User: The target is nuclear transport factor 2 from Glarea lozoyensis.

Target sequence: MATHDYAELARQFTQAYYEFLNGDVYKLAGVYRDNSMLTFESDSFLGASSIVEHYNKQKVEGKVVVPATQDAQPSNDQGGVIVLVTGLIEIHTPDEVQSFKFSQVFQLLQDAQGFFVFNDVFKLVYG

Starting minibinder sequence: SDDESEDDEVERAGLRDKAYNLANVLEDLLDEVKDVDDEEIKRNYREASAAIGDFIGGLAEYASIEQLEEFIEGAEAAIAFFREKIEELRRQ

Predicted starting complex, target first:
Amino acid sequence: MATHDYAELARQFTQAYYEFLNGDVYKLAGVYRDNSMLTFESDSFLGASSIVEHYNKQKVEGKVVVPATQDAQPSNDQGGVIVLVTGLIEIHTPDEVQSFKFSQVFQLLQDAQGFFVFNDVFKLVYG
Amino acid sequence: SDDESEDDEVERAGLRDKAYNLANVLEDLLDEVKDVDDEEIKRNYREASAAIGDFIGGLAEYASIEQLEEFIEGAEAAIAFFREKIEELRRQ
Repeated sequence: MATHDYAELARQFTQAYYEFLNGDVYKLAGVYRDNSMLTFESDSFLGASSIVEHYNKQKVEGKVVVPATQDAQPSNDQGGVIVLVTGLIEIHTPDEVQSFKFSQVFQLLQDAQGFFVFNDVFKLVYG
Repeated sequence: SDDESEDDEVERAGLRDKAYNLANVLEDLLDEVKDVDDEEIKRNYREASAAIGDFIGGLAEYASIEQLEEFIEGAEAAIAFFREKIEELRRQ
């Protein structure tokens, strides 16, 4: 994988990722593997099924993730990419919309099935 | 500028177009069954969604010919499955 393409790869990945997260969350099962790990506000989830179940609960609770910025660079010498995203989480209730800042880090690796998320770290950013 | 690379890219582009068309058909079928309370349909829904997620989220532009062929085969099977199930539901 040419290293100069990592920025475009990250842009395409994040566009798809947040579209899945805010839409059909079961599509996210295709971007994780059994050895993928999510740390979400200090809680850890291992494997695609556990990670997707967690994000489904977030979506059912009315959370919409709105990415604003992203940056990327190679994470290793074998085509891995680290991606940092910042933005807002909106919580939609019948009465109001609340916003919170977040940051999220992905480590993308490639296997025989394609690019996938090996590590996923999500954290709210408090002012 | 490599003739072998050019032939592979033409074949890959054709497979990519076919894969996108199949993914679109499959997404329409998934929308038709998303609320059906049947465990076999739910299980196949999740598998099909995951396959679309892998195809799109794994970045189809970078997919190998083998990866594209694997997706196409799975998508065609899933389409056949859902079309049969939808027809069964309409007869009930």

Expert: All structures and outcomes here are computed predictions, with no experimental testing behind them.

User: The starting design is the first reference. If R46E were the only difference in the binder, would predicted binding remain the same?

Expert: No, it would decrease sharply. R46, in the binder's second helix, rests against the target's Y26, and so does the glutamate. The contacts don't explain the loss, though a positive side chain may suit the face of that aromatic ring better than a negative one.

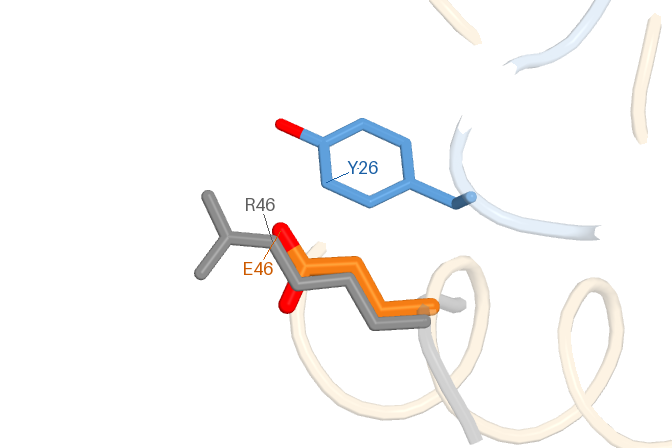
R46E beside the target's Y26, with the old side chain gray, the new one orange and target residues blue. Dashes in these pictures mark polar contacts in a single prediction; only those that persist from model to model count as bonds in the text.

User: Is R46W expected to be affinity-enhancing or affinity-reducing?

Expert: Expected to be reducing, though less so than R46E. Tryptophan keeps the contact with the target's Y26 and also reaches its A29 and V52. The added surface apparently cannot replace arginine's charge or flexibility.

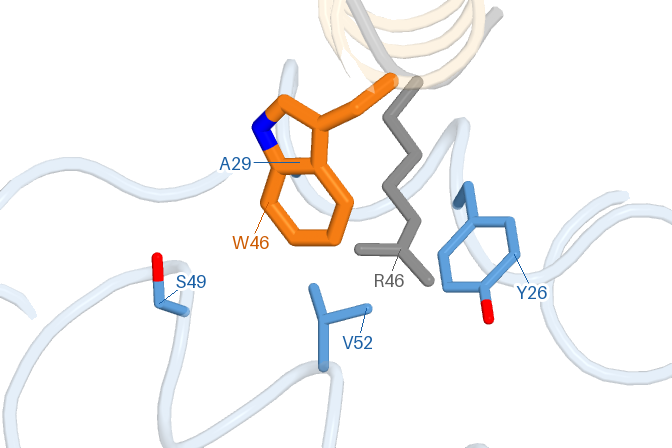
R46W with the target's Y26, A29, S49 and V52.

User: Does E61V reduce the binder's predicted affinity for the target?

Expert: No, it leaves it about as is. Position 61 lies in the loop after the second helix, where glutamate and valine alike only graze the target's Q12. Such a marginal contact probably makes little use of either chemistry.

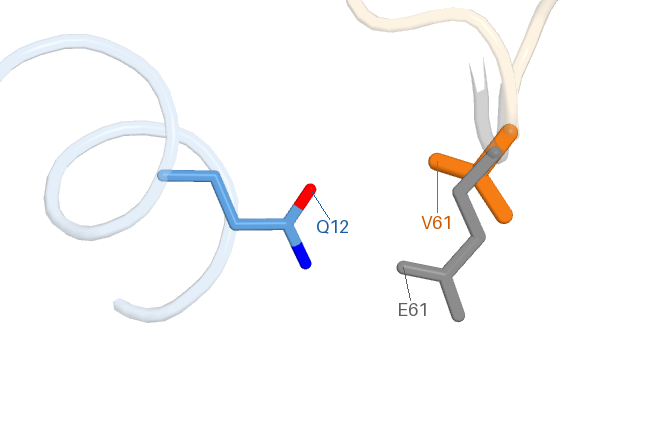
E61V near the target's Q12.

User: With A50D as the only change, would predicted binding hold steady?

Expert: No, it would fall steeply. A50, in the second helix, sits against the target's A29, whereas the aspartate mutant cannot be placed reliably on the target. A short, charged side chain may lose its surrounding water here without finding a partner.

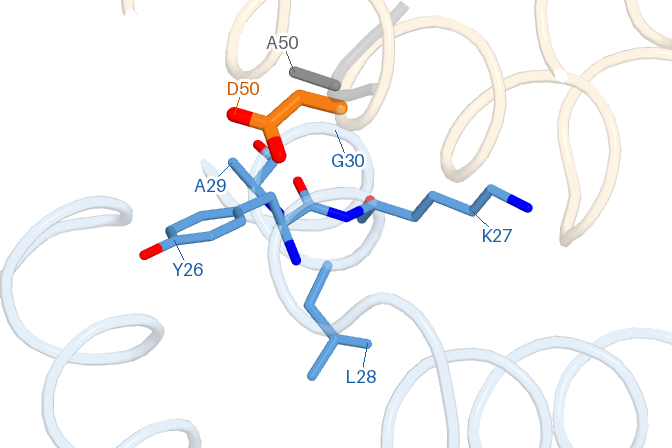
A50D overlaid on the reference pose, with the target's Y26, K27, L28, A29 and G30.

User: Is L59Y expected to enhance or reduce affinity?

Expert: Expected to reduce it greatly. L59, in the binder's loop, nestles against L9 and Q12 on a target helix. Tyrosine gives up both and merely brushes the target's Q113 and G114, suggesting that the ring does not fit where leucine does.

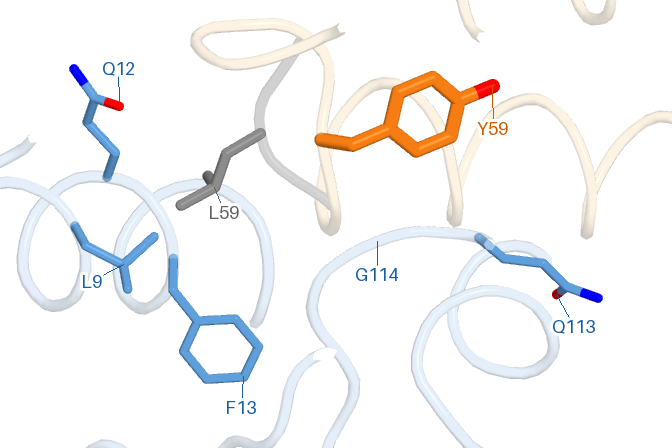
L59Y with the target's L9, Q12, F13, Q113 and G114.

User: Does D54Y lower predicted affinity?

Expert: Yes, by a large margin. D54, in the second helix, lies against the target's G30. Tyrosine keeps that contact and adds the target's Q113, hydrogen-bonding to its backbone, so the contacts alone don't account for the drop. Losing a negative charge near the target's R33 may contribute.

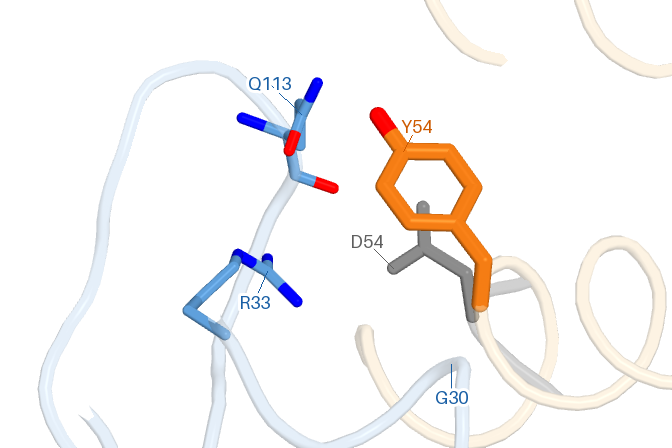
D54Y with the target's G30, R33 and Q113.

User: If only S49R were changed, would predicted binding remain the same?

Expert: No, it would decrease greatly. The binder's S49, in the second helix, hydrogen-bonds to the target's D24 and tucks against its Y26 and K27. The arginine mutant has no dependable bound arrangement. Although arginine could in principle pair with D24, this spot probably has room only for something small.

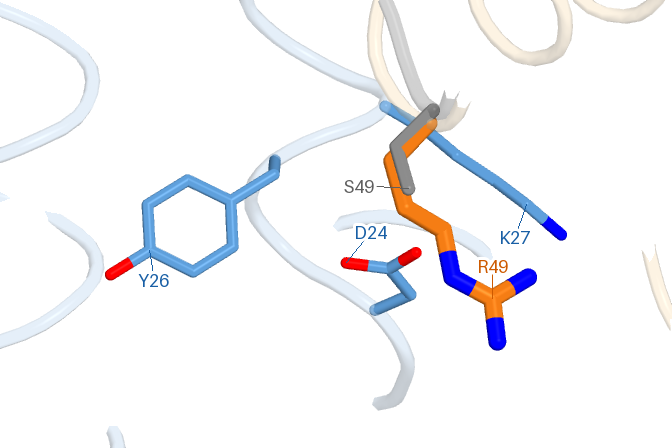
S49R overlaid on the reference pose, with the target's D24, Y26 and K27.

User: Would I56E be expected to enhance affinity or reduce it?

Expert: Expected to reduce it. I56, in the second helix, presses on the target's F20. Glutamate still touches F20 and forms a salt bridge with the target's K27, but the binder's Y45 loses its hydrogen bond to the target's D24. The new ion pair seems a poor trade for that bond and a nonpolar partner for F20.

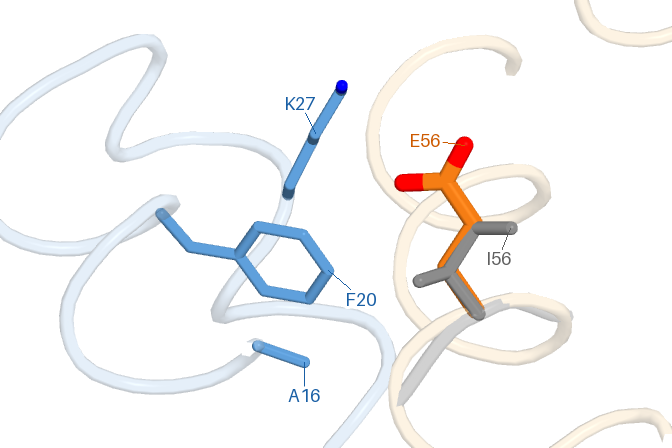
I56E with the target's A16, F20 and K27.

User: Does Y45L reduce predicted affinity?

Expert: Yes, severely. Y45, also in the second helix, both leans on the target's D24 and hydrogen-bonds to it. With leucine, the binder's placement becomes uncertain. Leucine is shorter and has no hydroxyl, so tyrosine's reach and its bond to the carboxylate may both matter.

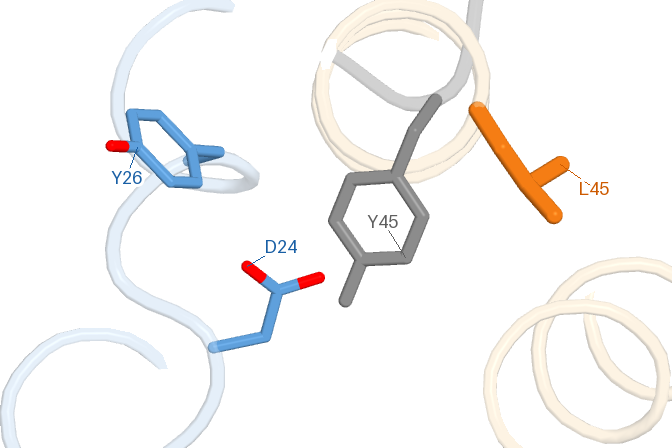
Y45L overlaid on the reference pose, with the target's D24 and Y26.

User: If A50R were the sole difference from the reference, would predicted binding stay the same?

Expert: Yes, roughly the same. Arginine meets the target's A29 just as alanine does, so size alone cannot be the problem with A50D. Arginine's flexible stem may supply the nonpolar contact while carrying its charge out toward water.

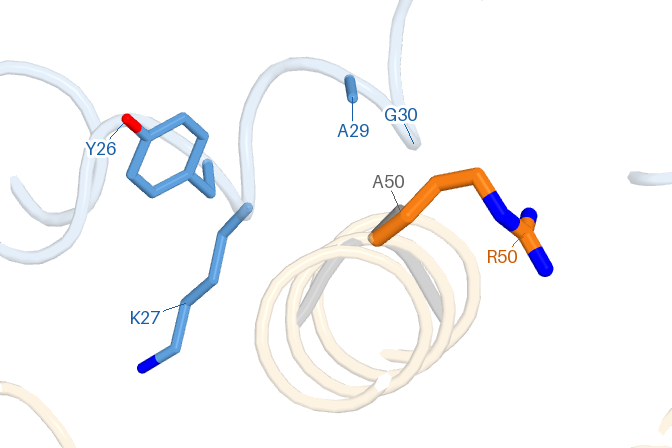
A50R with the target's Y26, K27, A29 and G30.

User: Is I52A expected to be affinity-enhancing or affinity-reducing?

Expert: Expected to be strongly reducing. I52, in the second helix, lies against the target's K27, and the alanine mutant yields no trustworthy complex. Lysine has a long nonpolar stem, which isoleucine can cover and a lone methyl group probably cannot.

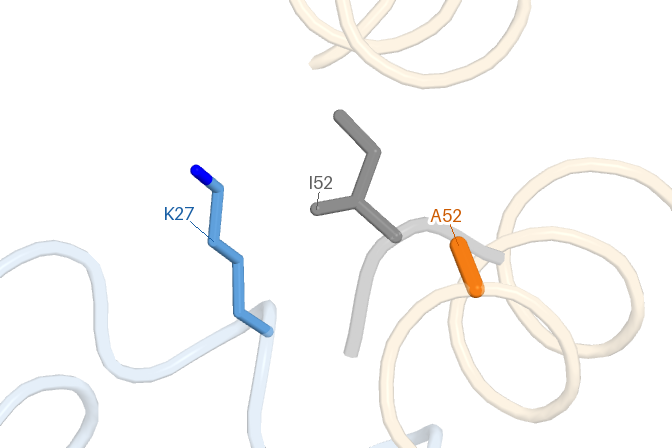
I52A beside the target's K27.

User: Does G74K reduce the binder's predicted affinity?

Expert: No, it raises it, and this mutant becomes the reference. Position 74 is in the third helix, and neither residue makes a lasting contact with the target, so the gain has no direct explanation at the interface. Lysine favors a helix more than glycine does and may steady this acid-rich stretch of the binder.

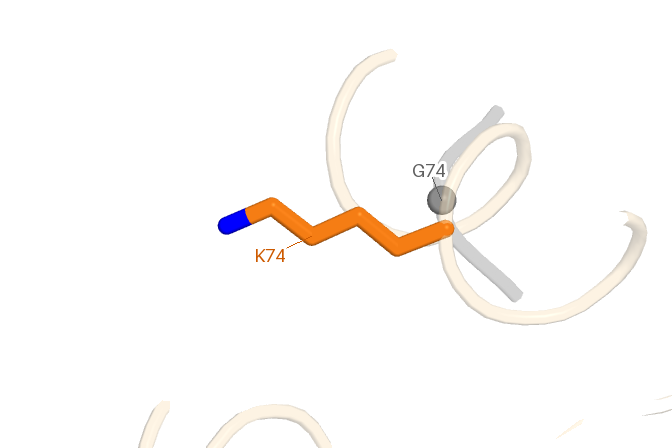
G74K, with no target residue close enough to be drawn.

User: If G58A were added to this reference, would predicted binding remain the same?

Expert: No, it would drop sharply. G58, at the end of the second helix, lightly touches the target's G114 and F115. Alanine presses on G114, while the binder's Y62 loses its contacts with the target's L9 and F115. Even a methyl group may hold the backbones apart or disfavor the turn into the loop.

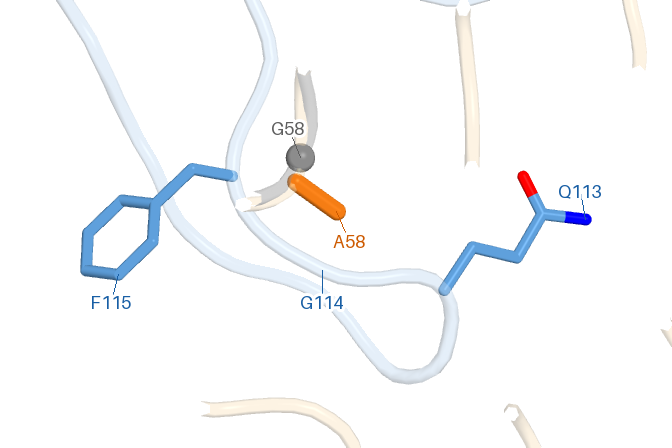
G58A with the target's Q113, G114 and F115.

User: Is A50T expected to raise or lower affinity?

Expert: Expected to lower it. Threonine keeps alanine's contact with the target's A29 and adds a hydrogen bond to the backbone of its Y26, but the binder's S49 loses touch with the target's K27. Branching so close to the backbone may nudge the helix out of position.

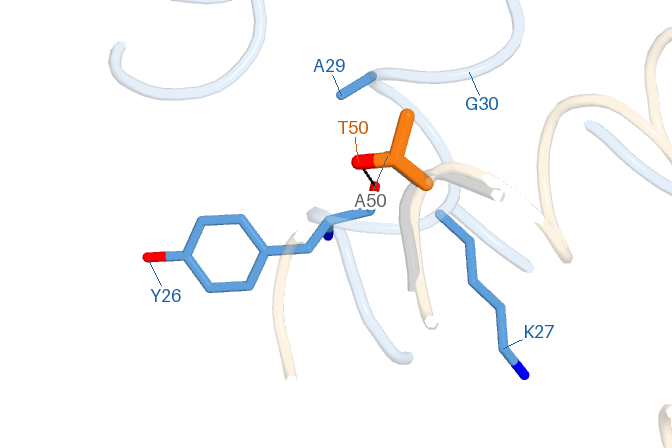
A50T with the target's Y26, K27, A29 and G30.

User: Does L59V weaken predicted binding?

Expert: No, it leaves it about unchanged. Valine keeps leucine's contact with the target's Q12 and exchanges L9 for F13, while the binder's Y62 comes away from the target's F115. Taken with L59Y, this suggests that the site accepts compact aliphatic side chains more readily than a large ring.

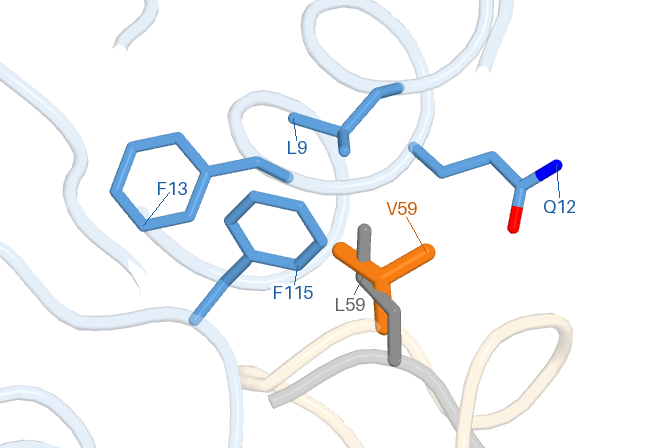
L59V with the target's L9, Q12, F13 and F115.

User: With R91A as the only difference, would predicted binding stay the same?

Expert: Yes, essentially. Position 91 is at the far end of the third helix, where neither arginine nor alanine engages the target consistently. There is probably little for this edit to disturb.

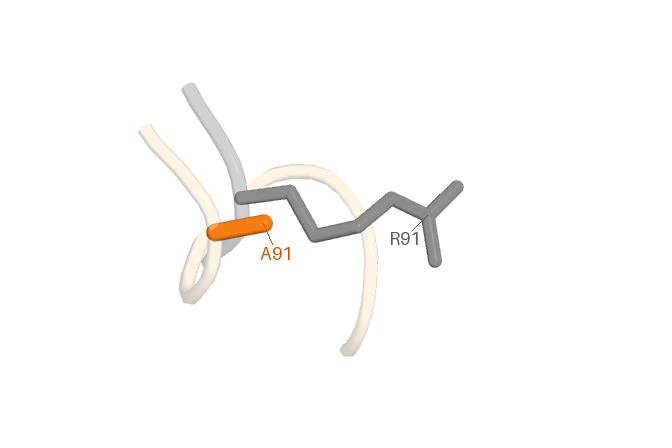
R91A, with no target residue close enough to be drawn.

User: Is A50W expected to be enhancing or reducing for affinity?

Expert: Expected to be heavily reducing. Tryptophan extends alanine's contact with the target's A29 to include G30, but its rigid rings probably crowd that helix, where arginine can bend away. The tolerated residues here, alanine and arginine, also both favor helices and are slim near the backbone.

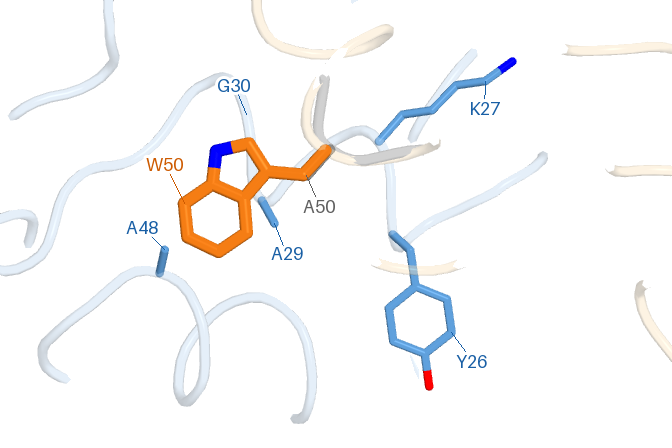
A50W with the target's Y26, K27, A29, G30 and A48.

User: Does Q67S reduce predicted affinity?

Expert: No, it raises it, and this mutant is the new reference. Early in the third helix, serine does what glutamine does, hydrogen-bonding to the backbone of the target's A112 and touching its Q113. The gains come elsewhere: the binder's D54 now reaches Q113, and its S64 hydrogen-bonds to the A112 backbone, including through its own backbone. The shorter side chain seems to let this target loop settle closer.

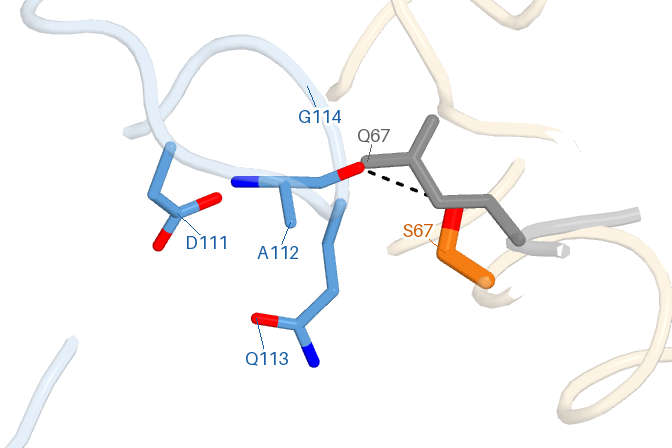
Q67S with the target's D111, A112, Q113 and G114.

User: If I52R were the only difference from that reference, would predicted binding remain the same?

Expert: No, it would decrease greatly. Isoleucine's contact with the target's K27 gives way to a complex that cannot be modelled with confidence. Arginine would bring a positive charge up against the lysine. Together with I52A, this points to a need for uncharged, nonpolar bulk.

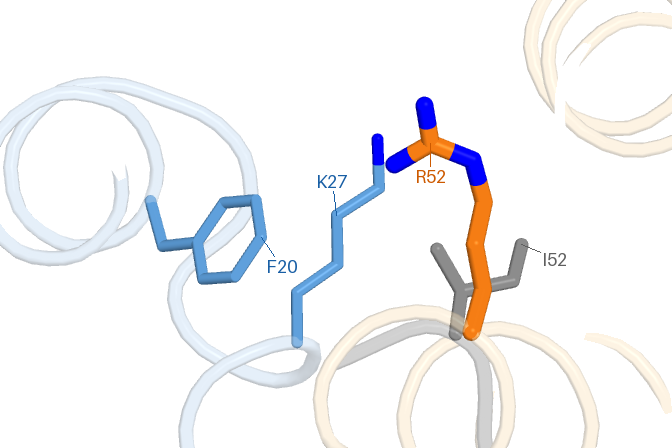
I52R overlaid on the reference pose, with the target's F20 and K27.

User: Which design is best overall, and what does this target want from a binder?

Expert: The best carries G74K and Q67S. It is predicted to bind far better than the starting design, with a confidently modelled interface.

Final sequence: SDDESEDDEVERAGLRDKAYNLANVLEDLLDEVKDVDDEEIKRNYREASAAIGDFIGGLAEYASIESLEEFIEKAEAAIAFFREKIEELRRQ

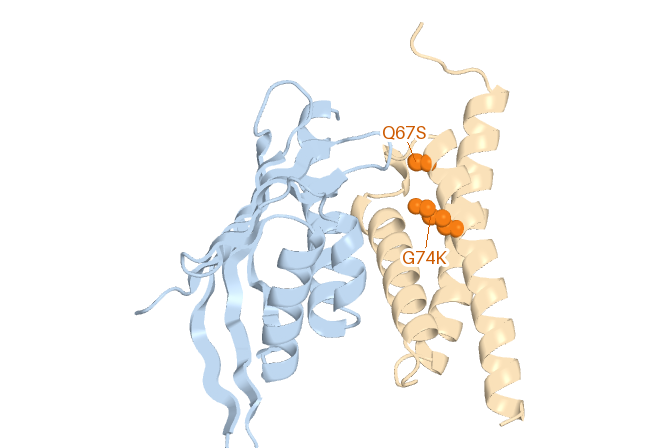
The whole final complex, with the target pale blue, the binder pale orange and the side chains that differ from the start as orange spheres.

The predictions favor a second helix fitted closely to the target's surface from F20 to R33. The binder's tyrosine at 45 and small, polar serine at 49 hydrogen-bond to the target's D24, and arginine at 46 lies against its Y26. Nonpolar isoleucines at 52 and 56 cover the target's K27 and F20, while the binder's E27, left unedited, pairs with K27. Position 50 takes alanine or arginine against the target's A29. Aspartate suits 54, where in the final design it forms a salt bridge with the target's R33 and a hydrogen bond with Q113.

Further along, the predictions favor a close approach to the target's backbone. The binder's G58 hydrogen-bonds backbone to backbone with the target's F115, and serines at 64 and 67 hold the backbone of its A112. Leucine or valine at 59 meets the target helix around Q12, and the binder's Y62 rests on the target's L9, Q110 and F115. Away from the interface, lysine is preferred to glycine at 74, while 61 and 91 tolerate the edits tried.

The edits to avoid, by these predictions, put negative charge at 46, 50 or 56, large rings at 46, 50, 54 or 59, arginine at 49 or 52, or threonine at 50. Shortening the side chain at 45 or 52 is also disfavored, as is adding even a methyl group at 58. An extra hydrogen bond or salt bridge does not by itself improve predicted binding, especially when it costs an existing contact.